Student: The target is the transposon-transfer assisting family protein from Flavonifractor plautii: MFTVEEQTIINLYRQASSSMTRSELLAELTGALSVIDDLQLRGAVHHIITKLQAMDDQSFFSLRLEDALAPGLEA

The starting minibinder is: SIFKDAEALIAKMKKAKDEGKFDKETVKELYLDFQEFIRKKKEFEANTKQSEEERATLKYLVDVVLPLITLLILRNLALEAALAAAGIAGANN

Folding the sequences together gives this model.
């Protein structure tokens, strides 16, 4: 399961690249990991990558990830 | 240009981060600017054949913008959660 923080990261990176599948998202985050300087954010991205690698595509598509919506922007 | 727009956005995001301005209004404006930058980027990529140099520059700019907007939003989430726990919930001004 992804935390709200992890979902926020996923949604922003998907929004920028239009990544739709688990494999596409993995590739995007793996590339991002190499260019992120902030240690906390790098750790969070690495953790997301680990979770995505441990799940299959069926489990990924079963997740109710909000459509690229960042928190606090519905108003 | 899209390149100048991205550089201006990066400067605004860095200033907000450095000044500790993570209030909803500030972060919402920067997020809307981010969404507009991404929209323009996608239009530029769809309507124009980019040189290798232009493609590399856009990738670099996205690689800088994404961590910045992500950090700003996560800081705002932490701020909003702290305010809610202290009983200061509702619309921020």
């Amino acid at each position: 399961m992804f935390t709200v923080e992890e979902q926020t990261i996923i949604n922003l990176y998907r929004q920028a690249s239009s990544s739709m599948t688990r494999s596409e998202l993995l590739a995007e985050l793996t590339g991002a990991l190499s260019v992120i300087d902030d240690l906390q954010l790098r750790g969070a991205v690495h953790h997301i990558i680990t979770k995505l690698q441990a799940m299959d595509d069926q489990s990924f598509f079963s997740l109710r990830l909000e459509d690229a919506l960042a928190p606090g922007l519905e108003a | 240009s899209i390149f100048k727009d991205a550089e201006a956005l990066i400067a605004k995001m860095k200033k907000a981060k450095d000044e500790g301005k993570f209030d909803k209004e500030t972060v919402k404006e920067l997020y809307l600017d981010f969404q507009e930058f991404i929209r323009k980027k996608k239009e530029f990529e769809a309507n124009t054949k980019q040189s290798e140099e232009e493609r590399a520059t856009l990738k670099y700019l996205v690689d800088v913008v994404l961590p910045l907007i992500t950090l700003l939003i996560l800081r705002n989430l932490a701020l909003e959660a702290a305010l809610a726990a202290a009983g200061i919930a509702g619309a921020n001004n």

Tutor: All structures and binding effects here are predicted, not measured.

Student: The binder's Thr70 packs against the target's Leu12 and Leu41. True or false: T70H would boost predicted affinity.

Tutor: False; it drops sharply, and no reliable binding mode emerges. A bulky, polar ring probably fits poorly between those leucines. The starting design remains our template, the best so far.

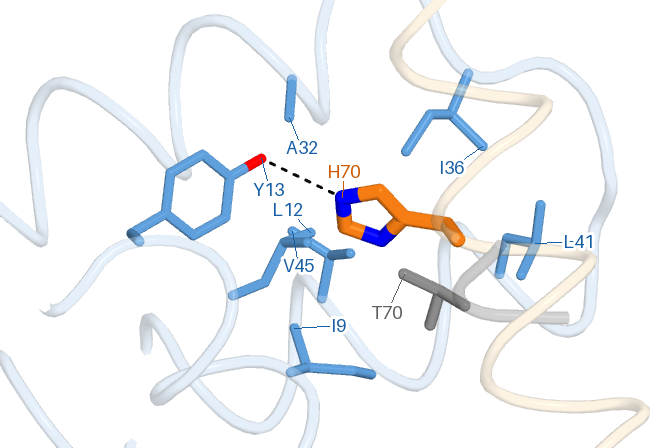
T70H near target Leu12 and Leu41, with the old side chain gray, the new one orange and target residues blue. These views use one predicted model apiece and draw its polar contacts as dashes; the text counts only contacts that most of the models share.

Student: Binder Asp63 rests on target Val35. Would D63R outcompete the template?

Tutor: Plausibly not; they are modelled as evenly matched. Arginine reaches target Gly31 instead, apparently an even trade.

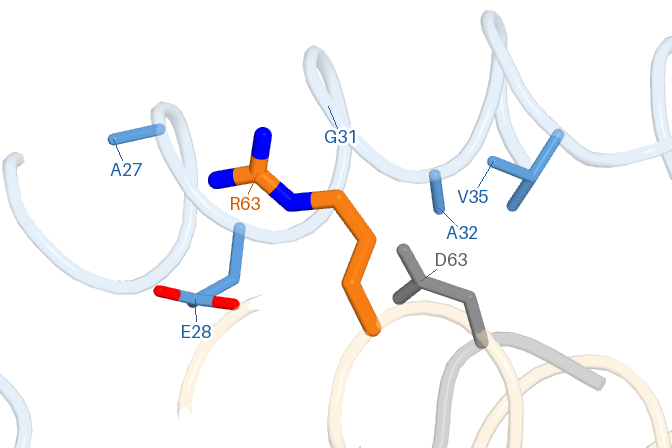
D63R near target Gly31 and Val35.

Student: Back to binder Thr70, between the two target leucines. Does T70S lose affinity?

Tutor: No, it gains predicted affinity and becomes the template. Serine keeps only Leu41, but binder Phe34 now meets target Leu12, Lys41 hydrogen-bonds to the backbone of target Ala16, and Lys59 forms a salt bridge with target Glu28. Shedding a methyl group may let the binder settle closer.

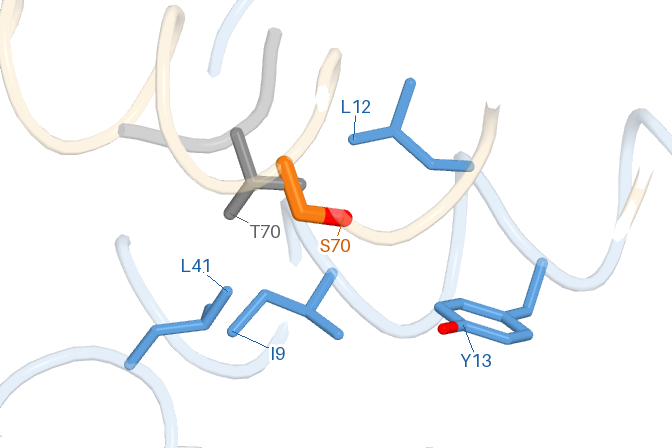
T70S near target Leu12 and Leu41.

Student: Binder Asp63 now lies near target Glu28, a like charge. Would D63R count as affinity-maturing?

Tutor: No, computed affinity stays flat. Arginine touches target Gly31 and binder Lys17 pairs with target Asp37, but the bridge from Lys59 to target Glu28 disappears, perhaps cancelling any benefit.

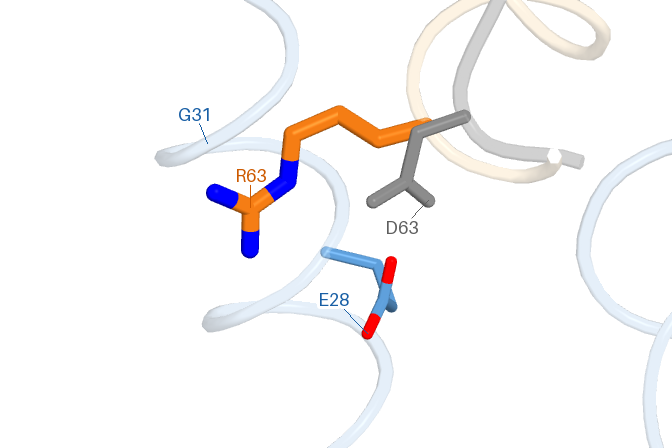
D63R near target Glu28 and Gly31.

Student: Binder Lys41 bonds to target Ala16, Pro67 touches Ile36, Ser70 touches Leu41, and Ala89 has no stable partner. If we make K41M, P67A, S70L and A89G, do we lose affinity?

Tutor: Yes, predicted affinity falls. Met41 loses the hydrogen bond, Ala67 keeps Ile36, and Leu70 contacts target Ile9, Leu12, Tyr13 and Leu41. More contact need not mean better fit: leucine may crowd this spot, though no single swap can be blamed.

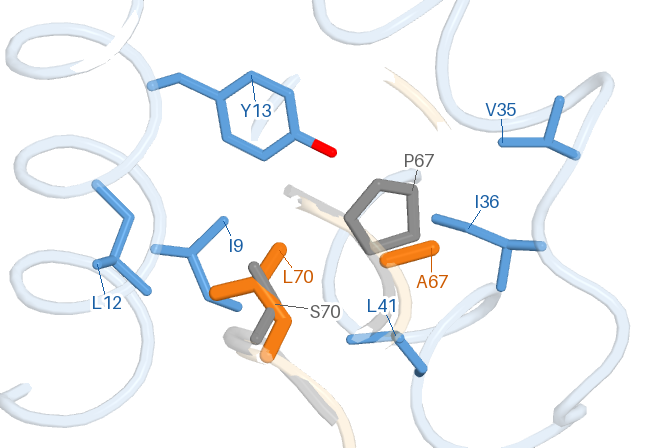
S70L and P67A near target Leu12, Tyr13, Ile36 and Leu41.

Student: Binder Lys17 grazes target Asp37, while Lys41 and Lys42 bond to the target backbone at Ala16 and Gln15. True or false: K17H, K41I and K42Y would boost predicted affinity.

Tutor: False; it plunges, leaving no trustworthy pose. Removing both lysines that donate hydrogen bonds to that backbone may be the cause, but the swaps are not separated.

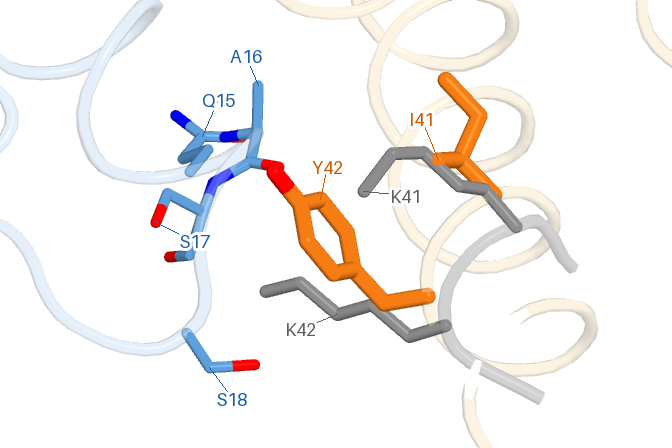
K42Y and K41I laid onto the template's pose, near target Gln15 and Ala16.

Student: Binder Phe34 packs against target Leu12 and Gln15, Pro67 touches Ile36, and Ala86 makes no lasting contact. Would F34W, P67A and A86S outcompete the template?

Tutor: Plausibly not; the prediction is a tie. Tryptophan keeps the same partners and Ala67 brushes the patch around Ile36. The larger ring seems tolerated but unrewarded.

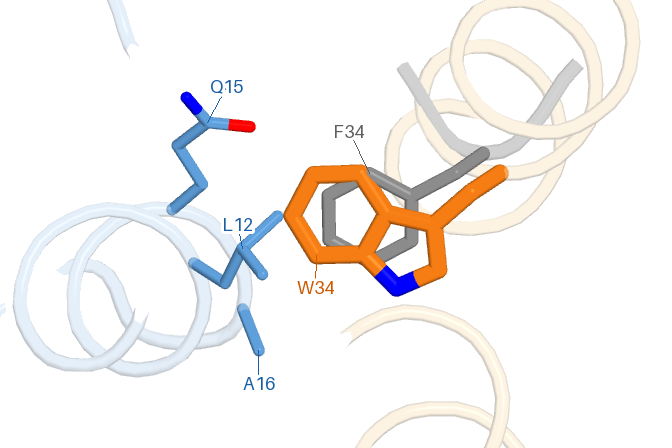
F34W near target Leu12 and Gln15.

Student: Binder Lys59 pairs with target Glu28, Ile69 touches Leu12, and Leu77 skims Val4, Glu5 and Thr8. Does the K59I, I69V, L77A variant lose affinity?

Tutor: Yes, the predicted loss is large, with no dependable placement. A salt bridge goes and two nonpolar side chains shrink, so the damage may be cumulative.

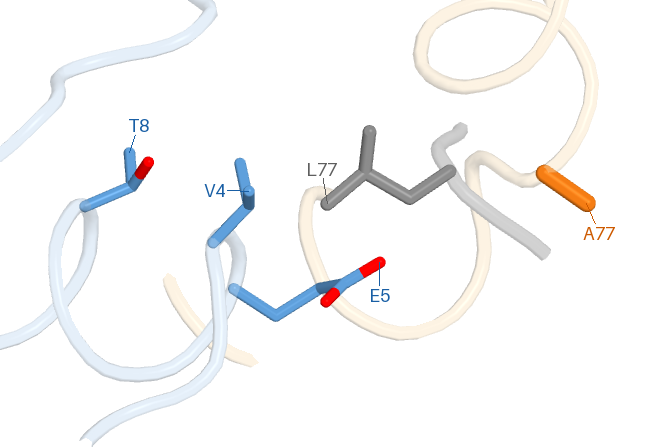
L77A near target Val4, Glu5 and Thr8.

Student: Binder Tyr31 touches target Leu12, Leu69 and Leu73 and hydrogen-bonds to Gln15. Binder Ile38 touches Ala16, and Leu66 covers Leu12, Tyr13 and Ala16. Would Y31F, I38V and L66I mature affinity?

Tutor: No, they erode it in the model. Val38 keeps Ala16, but Phe31 retains only Leu12, and Ile66 only Tyr13. These conservative swaps seem to thin the packing together.

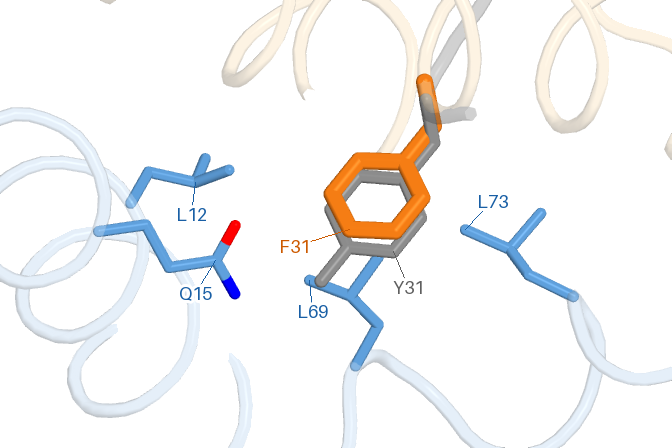
Y31F near target Leu12, Gln15, Leu69 and Leu73.

Student: If we make Y31F alone, removing the hydroxyl that bonds to target Gln15, do we lose affinity?

Tutor: No, predicted affinity is kept, and the ring still meets target Leu12 and Leu69. The hydrogen bond looks dispensable, which points to I38V, L66I or the combination for the previous loss.

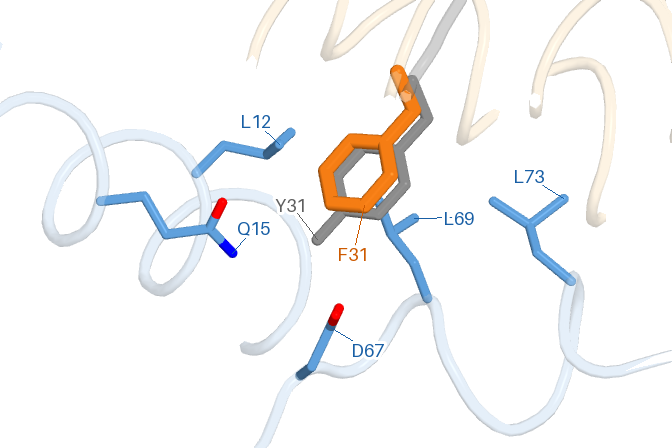
Y31F near target Leu12, Gln15 and Leu69.

Student: Binder Lys28 touches target Leu73, Ile73 touches Thr8, Leu12 and Leu69, and Ala78 has no regular partner. True or false: K28R, I73M and A78Q would boost predicted affinity.

Tutor: True, it rises, and this becomes the template. Arg28 adds a hydrogen bond to the backbone of target Leu73, flexible Met73 lies against Thr8, Leu12 and Ala70, and Gln78 bonds to Gln40. Longer polar side chains may be reaching unused partners, but the credit belongs to the set.

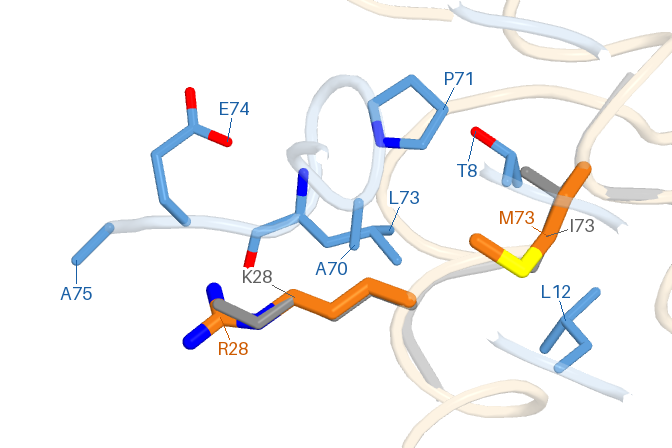
I73M and K28R near target Thr8, Leu12, Ala70 and Leu73.

Student: Binder Lys24 touches target Gly72, Ile38 and more faintly Lys41 touch Ala16, and Asp63 sits near Glu28. Would K24Y, I38R, K41V and D63Y outcompete the template?

Tutor: No, it is predicted to lose badly. Tyr24 and Arg38 bond to the target backbone at Gly72 and Gln15, but Val41 loses contact and Tyr63 only brushes Val35. Binder Tyr31, Phe34 and Lys42 all let go of target Gln15, perhaps displaced by the long arginine.

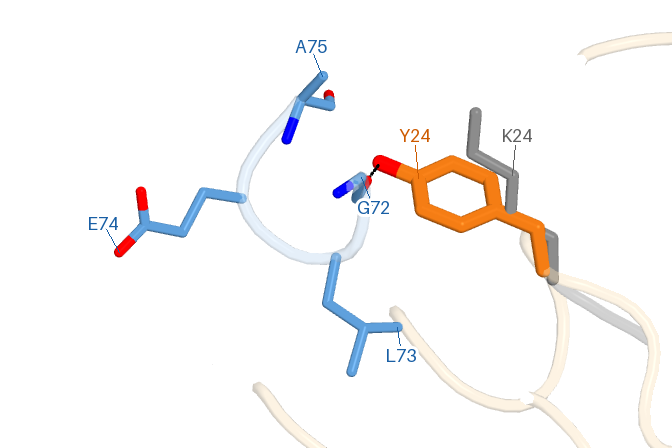
K24Y near target Gly72 and Leu73.

Student: Binder Asp63 still faces target Glu28. Does D63R lose affinity on this template?

Tutor: No, modelled affinity is preserved. Arginine now bridges to Glu28, but binder Lys59 gives up its own bridge there, so one seems merely to replace the other.

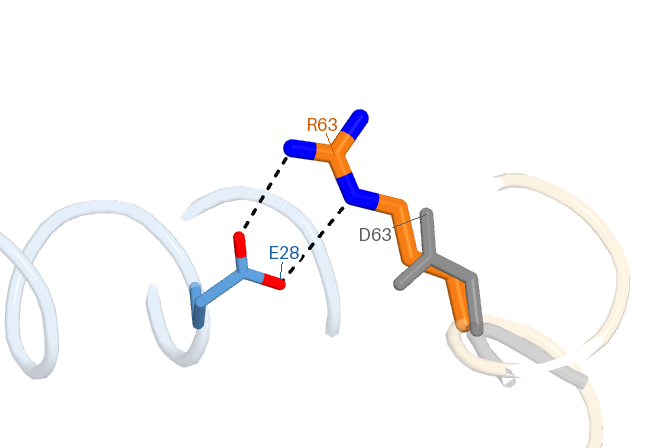
D63R near target Glu28.

Student: Binder Ala46 has no consistent target contact. Would A46K be affinity-maturing?

Tutor: No, predicted affinity stays flat. Lysine finds no partner either, presumably lying outside the interface.

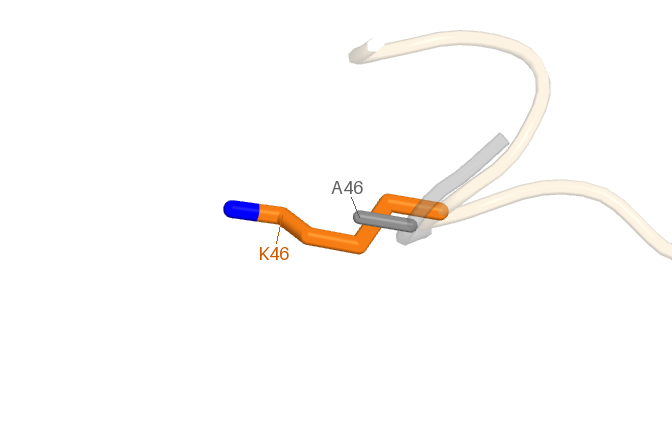
A46K, with no target residue close enough to draw.

Student: Binder Arg28 holds target Leu73, Leu71 touches Asp38 and Leu41, and Met73 touches Thr8, Leu12 and Ala70. If we make R28H, L71M and M73Q, do we lose affinity?

Tutor: Yes, computed affinity falls steeply, and no convincing complex forms. Polar glutamine beside Leu12 is one suspect, though the shorter histidine or the reshaped position 71 could also matter.

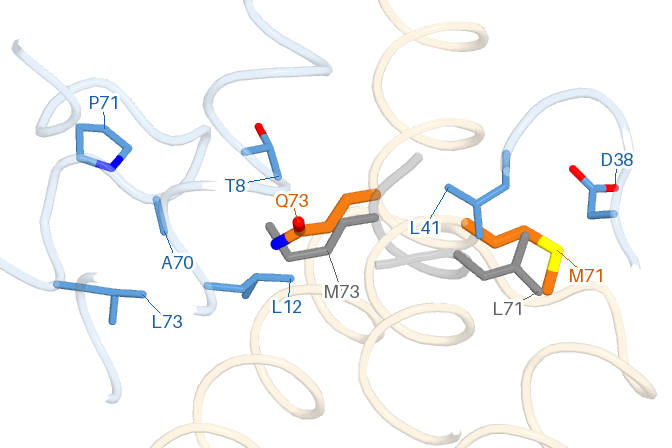
M73Q and L71M near target Thr8, Leu12, Asp38 and Leu41.

Student: Binder Pro67 lightly touches target Tyr13, Val35, Ile36 and Leu41. True or false: P67A alone would boost predicted affinity.

Tutor: False; it stays level. Alanine usually suits a helix better, but it makes the same faint contacts.

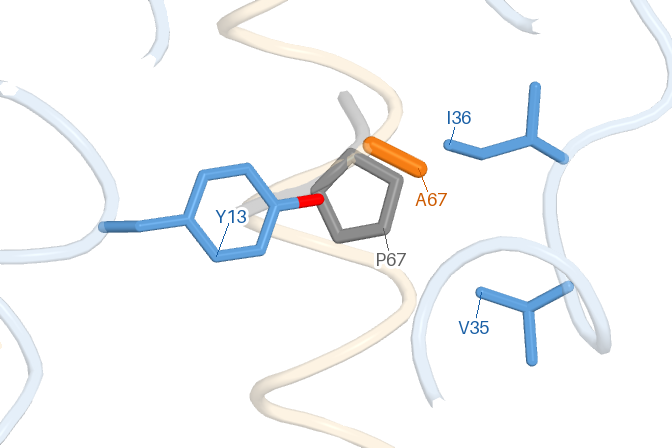
P67A near target Tyr13, Val35 and Ile36.

Student: Binder Lys42 bonds to the backbone of target Gln15, Asp63 faces Glu28, Pro67 grazes Ile36, and Arg75 forms a salt bridge with Asp38. Would K42T, D63R, P67A and R75Y outcompete the template?

Tutor: Yes, plausibly: predicted affinity improves, making this the template. Thr42 leaves the interface, Arg63 lies along target Gly31, Ala32 and Val35, and Ala67 packs against Ile36. Tyr75 hydrogen-bonds to Asp38 while packing against it and Gln40. Since D63R and P67A were neutral alone, Tyr75 is an appealing explanation, but K42T or the combination could be responsible.

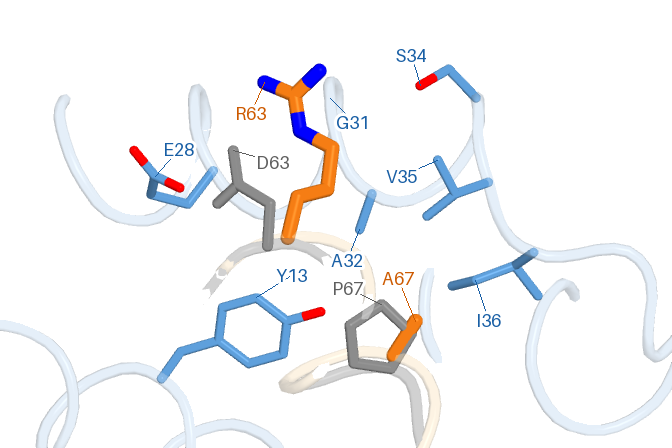
P67A and D63R near target Gly31, Ala32, Val35 and Ile36.

Student: Which design is best overall?

Tutor: That one, predicted to bind far better than the start. It carries K28R, K42T, D63R, P67A, T70S, I73M, R75Y and A78Q: SIFKDAEALIAKMKKAKDEGKFDKETVRELYLDFQEFIRKKTEFEANTKQSEEERATLKYLVRVVLALISLLMLYNLQLEAALAAAGIAGANN

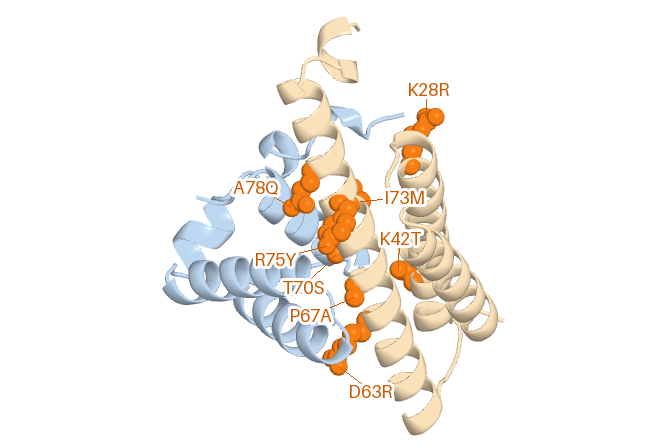
The final complex, target pale blue and binder pale orange, with side chains that differ from the start as orange spheres.

Student: What does this target want from a binder?

Tutor: The predictions favor nonpolar cover for target Leu12 and Leu41, supplied by the binder's second and third helices: aromatic rings at 31 and 34, leucines at 66, 71 and 74, Ile69 and Met73. Binder Ile38 covers target Ala16, and Leu77 sits by Val4 and Thr8. Position 70 does best small, with serine.

Around that core, the best design offers hydrogen bonds: binder Lys41 to the backbone of target Ala16, Tyr75 to Asp38 and Gln78 to Gln40, though none is tested in isolation. Changing position 46, 63 or 67 alone makes little predicted difference.

Avoid bulk at 70, and be wary of trimming the nonpolar side chains, putting a polar one at 73 or replacing Lys41, although those last three warnings rest on combined swaps.